Student: The target is a YwqK family antitoxin from an unclassified Reichenbachiella, possibly just one domain of it.

Target sequence: MSKMTFSVLLLGMGWMLIQSCKTKQVQPTEDFSFKHYQSITLDHGDSLVKFHISENPEDIETDFSKDYYWFKVDRIGHSQGQYTGKLLDGSYEVIDQKDKSLMRKGEFTEGLQSGQWIEWYPGGEVIRAAYEYAEGEKEGSFLKQNPTGSPLMKGSYSKDQLNGKVDYYQSDTLQWTIRYRMGVPQDTIQ

Starting minibinder, 66 residues: MSELEELIREFYALGRRHHQVMDEIEKALMDGADSDELSELEAEADAIYEEMMRVAAEINRLEREQ

Where does the binder sit?

Tutor: Its two helices lie across target strands and loops bearing aromatic, aliphatic and charged side chains. All structures and binding outcomes here come from computation, not measurement.

Student: With the starting design as the baseline, is Asp23Ser plus Leu29His expected to keep, gain or lose binding?

Tutor: Likely to keep it. These first-helix replacements give up a salt bridge to target Lys138 and packing against target Arg104 and Glu119. The binder shifts, and the contacts don't explain the tie. The baseline stays.

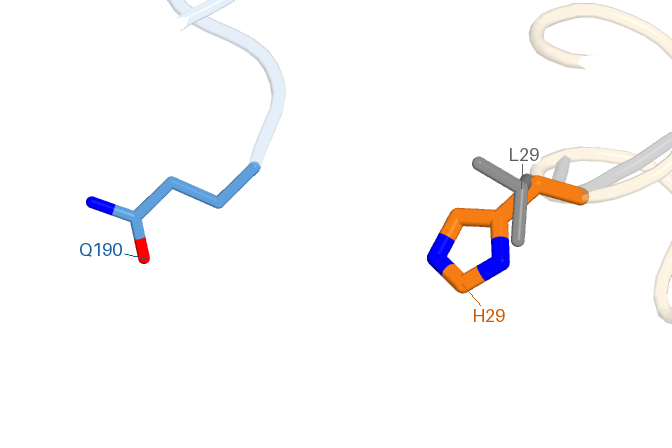
Leu29His near target Gln190, with the old binder overlaid on the new pose; old side chains are gray, new ones orange and target residues blue. In every panel, a dashed line is a polar contact in that particular model; only those that persist from model to model count as bonds in the text.

Student: How would you classify the effect of Glu26Lys with Glu42Lys?

Tutor: Predicted binding decreases. Glu26 lies against target Tyr131, and second-helix Glu42 pairs with target Arg128. Reversing both charges may disrupt these contacts, but the variant cannot be placed reliably.

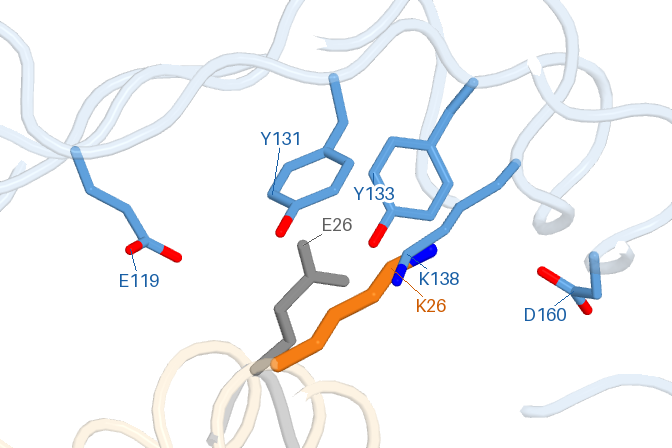
Glu26Lys overlaid on the earlier pose, near target Glu119, Tyr131 and Lys138.

Student: Is Leu29Glu with Asp31Glu better, worse or a tie?

Tutor: Worse, by prediction, and again the placement is uncertain. Glu29 might repel target Glu119, while lengthening Asp31 might disturb its hydrogen bond to target His78.

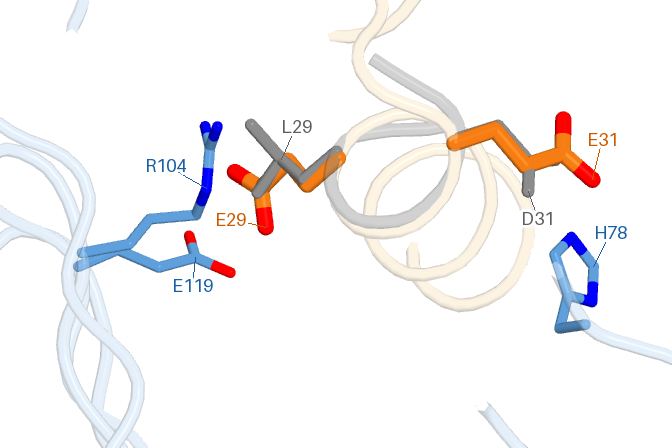
Leu29Glu and Asp31Glu overlaid on the earlier pose, with target His78, Arg104 and Glu119.

Student: What is expected of Lys27Gln with Ile59Ala?

Tutor: Likely much improved, making this the baseline. Neither old residue has a steady target contact. Now Gln27 hydrogen-bonds to target His78, Ala59 meets target Trp176, and binder Asn60 hydrogen-bonds to that tryptophan. Alanine may let the second helix settle closer, though neither replacement can be credited separately.

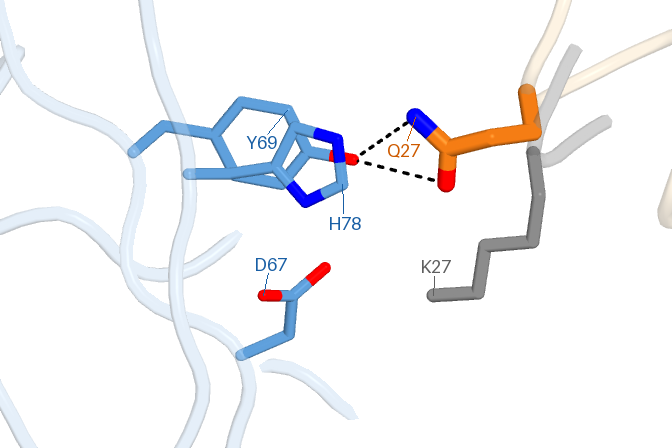
Lys27Gln with target Asp67, Tyr69 and His78.

Student: Does Ile8Leu with Ala56Leu keep, gain or lose binding?

Tutor: Likely to lose binding. Position 8 loses its faint target contacts. Leu56 reaches target Ile178 as well as Trp176, but binder Phe11 leaves Trp176 and binder His19 loses its hydrogen bond to target Tyr157. Leucine may crowd this patch.

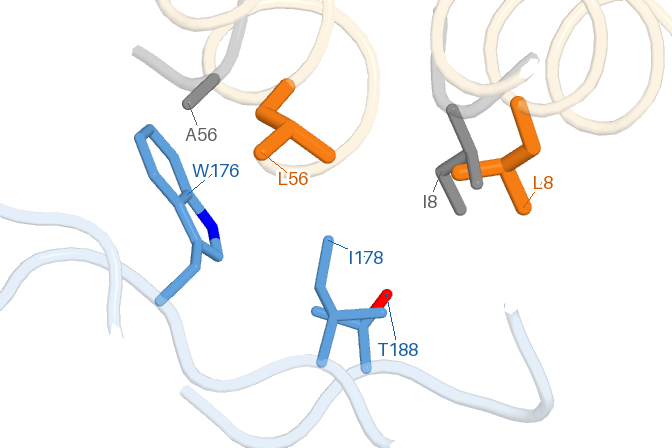
Ala56Leu and Ile8Leu with target Trp176, Ile178 and Thr188.

Student: How would you classify Ala56Val alone?

Tutor: Predicted binding increases, and this becomes the baseline. Both residues touch target Trp176, but valine's extra methyl groups probably cover the ring more fully without crowding it.

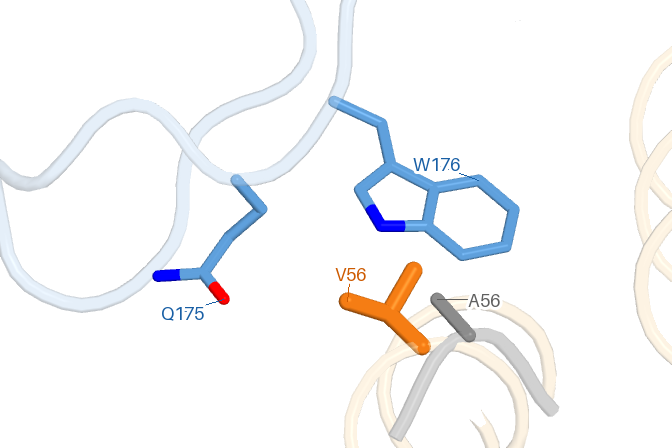
Ala56Val with target Gln175 and Trp176.

Student: Better, worse or tie for Leu29Gln with Gly32Phe?

Tutor: Better in the predictions, so both are carried forward. Gln29 retains a backbone hydrogen bond with target Arg104 and trades leucine's packing for a hydrogen bond to target Glu119. In the binder's loop, Phe32 reaches target His44 and Val49, where glycine offers nothing. Either replacement could be responsible.

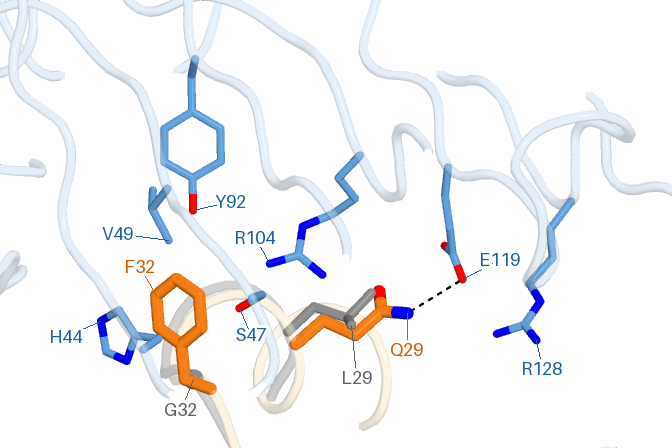
Leu29Gln and Gly32Phe with target His44, Val49, Arg104 and Glu119.

Student: What is the expected outcome of Phe11His?

Tutor: Likely severely impaired. This first-helix position still touches target Tyr168, Trp176 and Ile178, although binder Asn60 loses its hydrogen bond. A smaller, more polar ring probably suits this hydrophobic patch poorly.

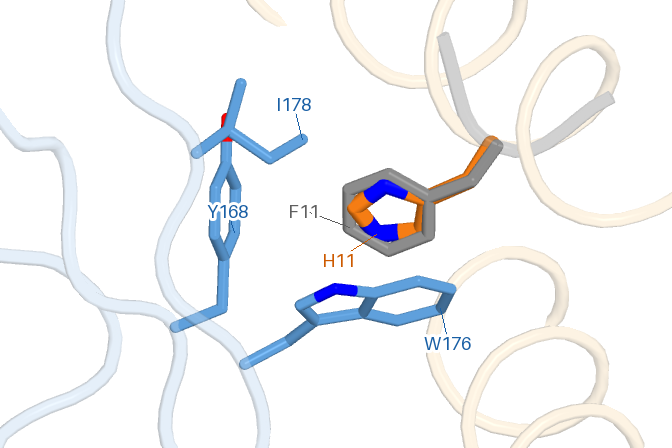
Phe11His with target Tyr168, Trp176 and Ile178.

Student: Would Glu6Arg with Gln29His keep, gain or lose binding?

Tutor: Likely to keep it, leaving the baseline in place. Position 6 stays off the target. His29 exchanges hydrogen bonds with target Arg104 and Glu119 for one with Arg128, and rests against both arginines, perhaps an even trade.

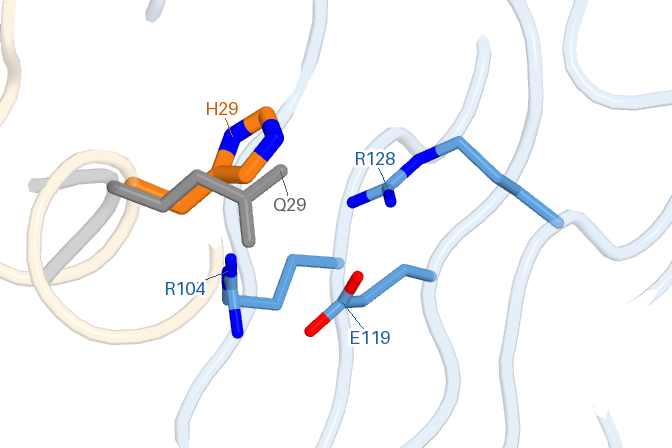
Gln29His with target Arg104, Glu119 and Arg128.

Student: Is binding increased, decreased or unchanged by Glu26Asn?

Tutor: Essentially unchanged, as modelled, so it isn't adopted. Baseline Glu26 hydrogen-bonds to target Tyr131 and forms a salt bridge with Lys138. Shorter, neutral asparagine only grazes them, suggesting those bonds add little overall.

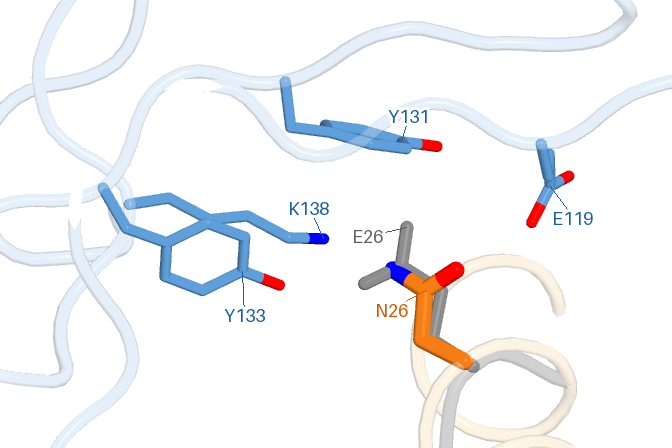
Glu26Asn with target Glu119, Tyr131, Tyr133 and Lys138.

Student: How would you tag Asp31Asn?

Tutor: A predicted tie, so Asp31 stays. Asparagine preserves both the hydrogen bond and the packing with target His78, so the charge appears unnecessary.

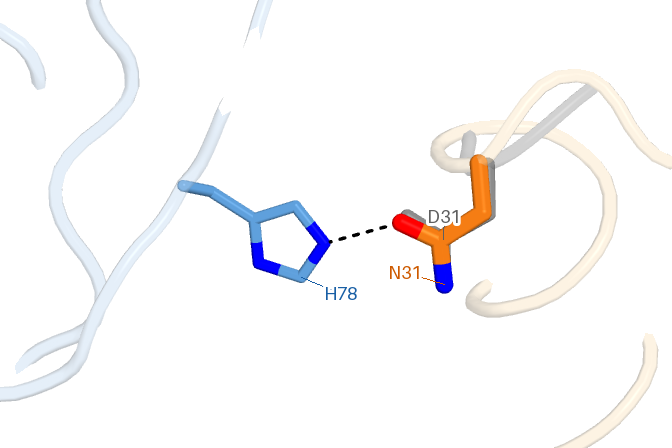
Asp31Asn with target His78.

Student: How should Glu26His with Met53Phe compare with the baseline?

Tutor: Likely much impaired. His26 switches from target Tyr131 and Lys138 to Glu119 and Tyr133. Second-helix Phe53 adds target Tyr169 and Trp176 to methionine's Gln170 and Gln175. However, binder Ile8 and Ala59 leave Trp176, and Phe11 leaves target Tyr168. The bulky ring may displace them, though His26 could share the blame.

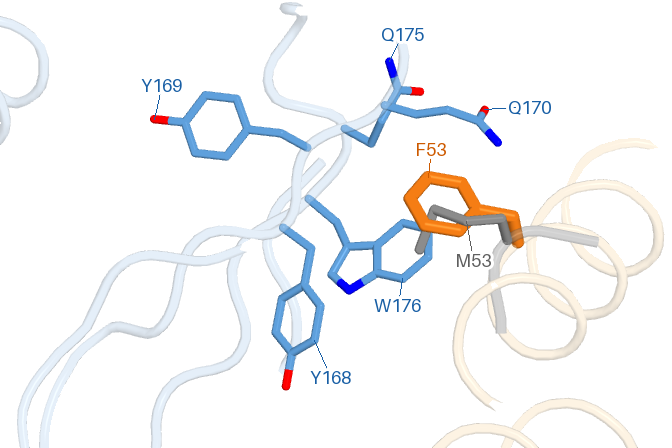
Met53Phe with target Tyr169, Gln170, Gln175 and Trp176.

Student: Keep, gain or lose for Phe11Asp with Asn60Tyr?

Tutor: Likely to lose a great deal of binding. Asp11 retains only target Trp176 among phenylalanine's partners, putting charge against a hydrophobic surface, which is probably costly. Tyr60 swaps the hydrogen bond with Trp176 for one to target Gln175's backbone.

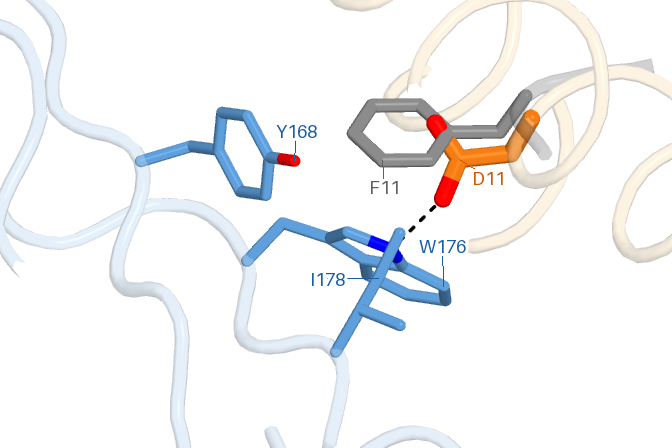
Phe11Asp with target Tyr168, Trp176 and Ile178.

Student: How would you classify Phe11Glu with Gln29Lys?

Tutor: Predicted binding decreases sharply. The binder adopts a different pose, with Glu11 only brushing target Asn146 and Thr148 and Lys29 lacking any steady partner. Losing the aromatic anchor is a plausible cause.

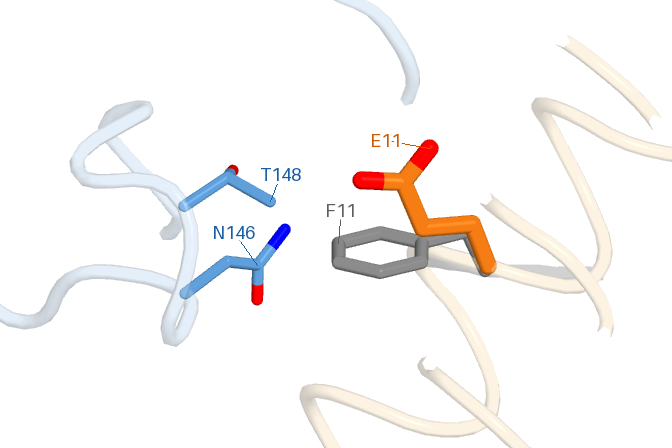
Phe11Glu near target Asn146 and Thr148, with the old binder overlaid on the new pose.

Student: Better, worse or tie for Asp23Tyr with Glu42Lys?

Tutor: A computed tie, so the baseline stands. Tyr23 gives up the salt bridge to target Lys138. Position 42 sits between opposite target charges, and lysine pairs with Glu119 instead of Arg128, which may balance out. This hints that Glu26Lys drove the earlier loss, though the baseline differs.

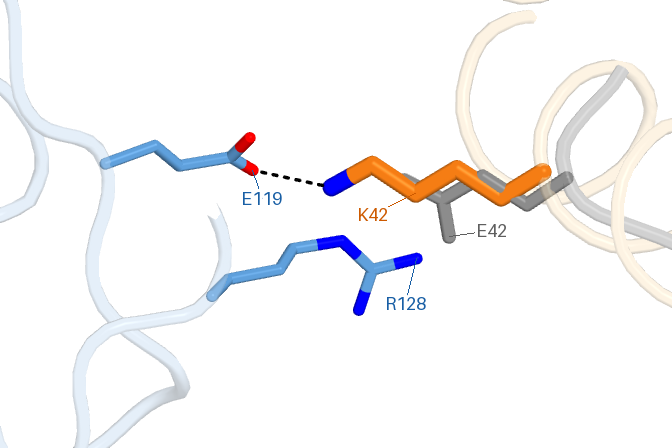
Glu42Lys with target Glu119 and Arg128.

Student: What is expected of Phe11Tyr with Gln27Lys?

Tutor: Likely heavily impaired. Tyr11 keeps target Trp176 and Ile178 but loses Tyr168, while Lys27 loses what is now only a faint contact with target His78. The added hydroxyl may fit badly, but restoring lysine could also matter.

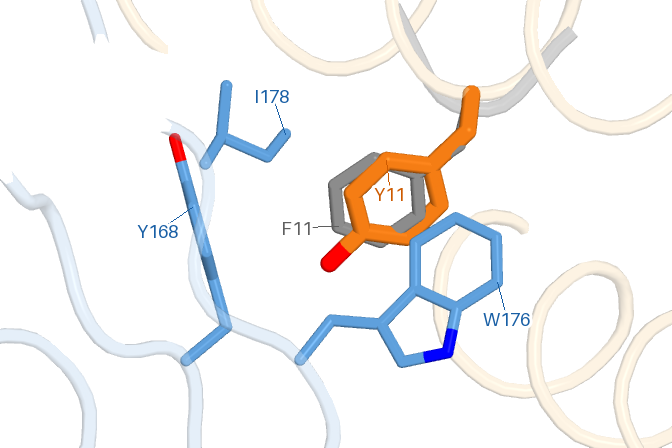
Phe11Tyr with target Tyr168, Trp176 and Ile178.

Student: Does Ile8Val keep, gain or lose binding?

Tutor: Likely to keep it, so Ile8 remains. Valine still touches target Trp176, suggesting isoleucine's extra carbon contributes little.

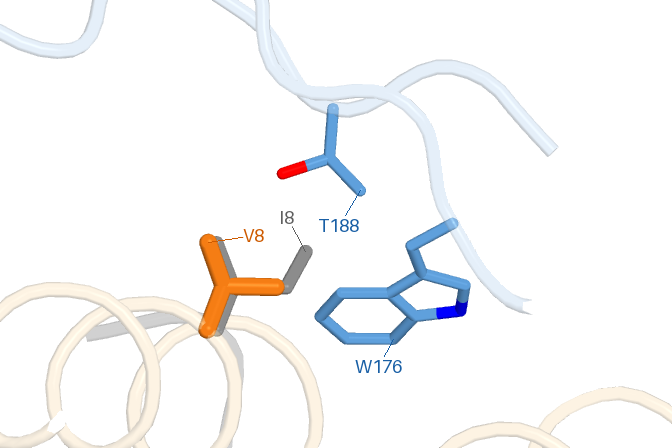
Ile8Val with target Trp176 and Thr188.

Student: Which design is best overall?

Tutor: The one carrying Lys27Gln, Leu29Gln, Gly32Phe, Ala56Val and Ile59Ala. It is predicted to bind far better than the starting design, with a confidently modelled interface.

Final sequence: MSELEELIREFYALGRRHHQVMDEIEQAQMDFADSDELSELEAEADAIYEEMMRVVAEANRLEREQ

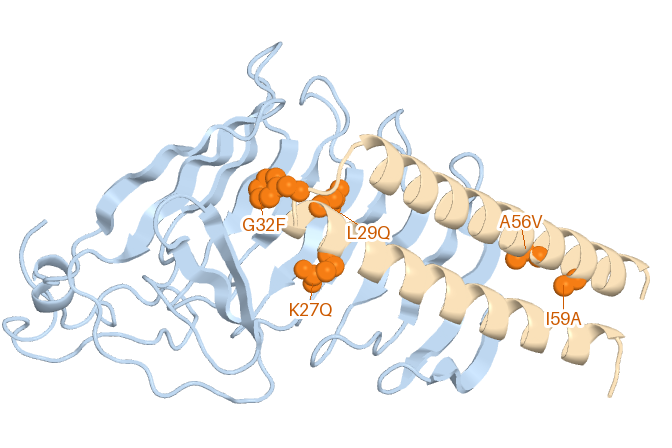
The final complex, with the target pale blue, the binder pale orange and side chains differing from the start as orange spheres.

Student: What does this target want from a binder?

Tutor: The predictions favor hydrophobic cover for target Tyr168, Trp176 and Ile178. That means phenylalanine at binder position 11, with compact neighbors around the tryptophan: valine at 56, alanine at 59, and isoleucine or valine at 8.

Binder Tyr12, His19 and Tyr49 supply packing and hydrogen bonds, and Met22, Met30 and Met52 add packing, though none is varied here. Near the binder's loop, the predictions favor neutral hydrogen-bonding residues at 27 and 29, aspartate or asparagine at 31, and phenylalanine at 32, with the support for 27, 29 and 32 coming from paired replacements. The salt bridges at 23, 26 and 42 each look negotiable.

They disfavor polar or charged replacements at 11 most clearly. More tentatively, they argue against extra bulk at 53, leucine at 56, lysine at 26 and glutamate at 29.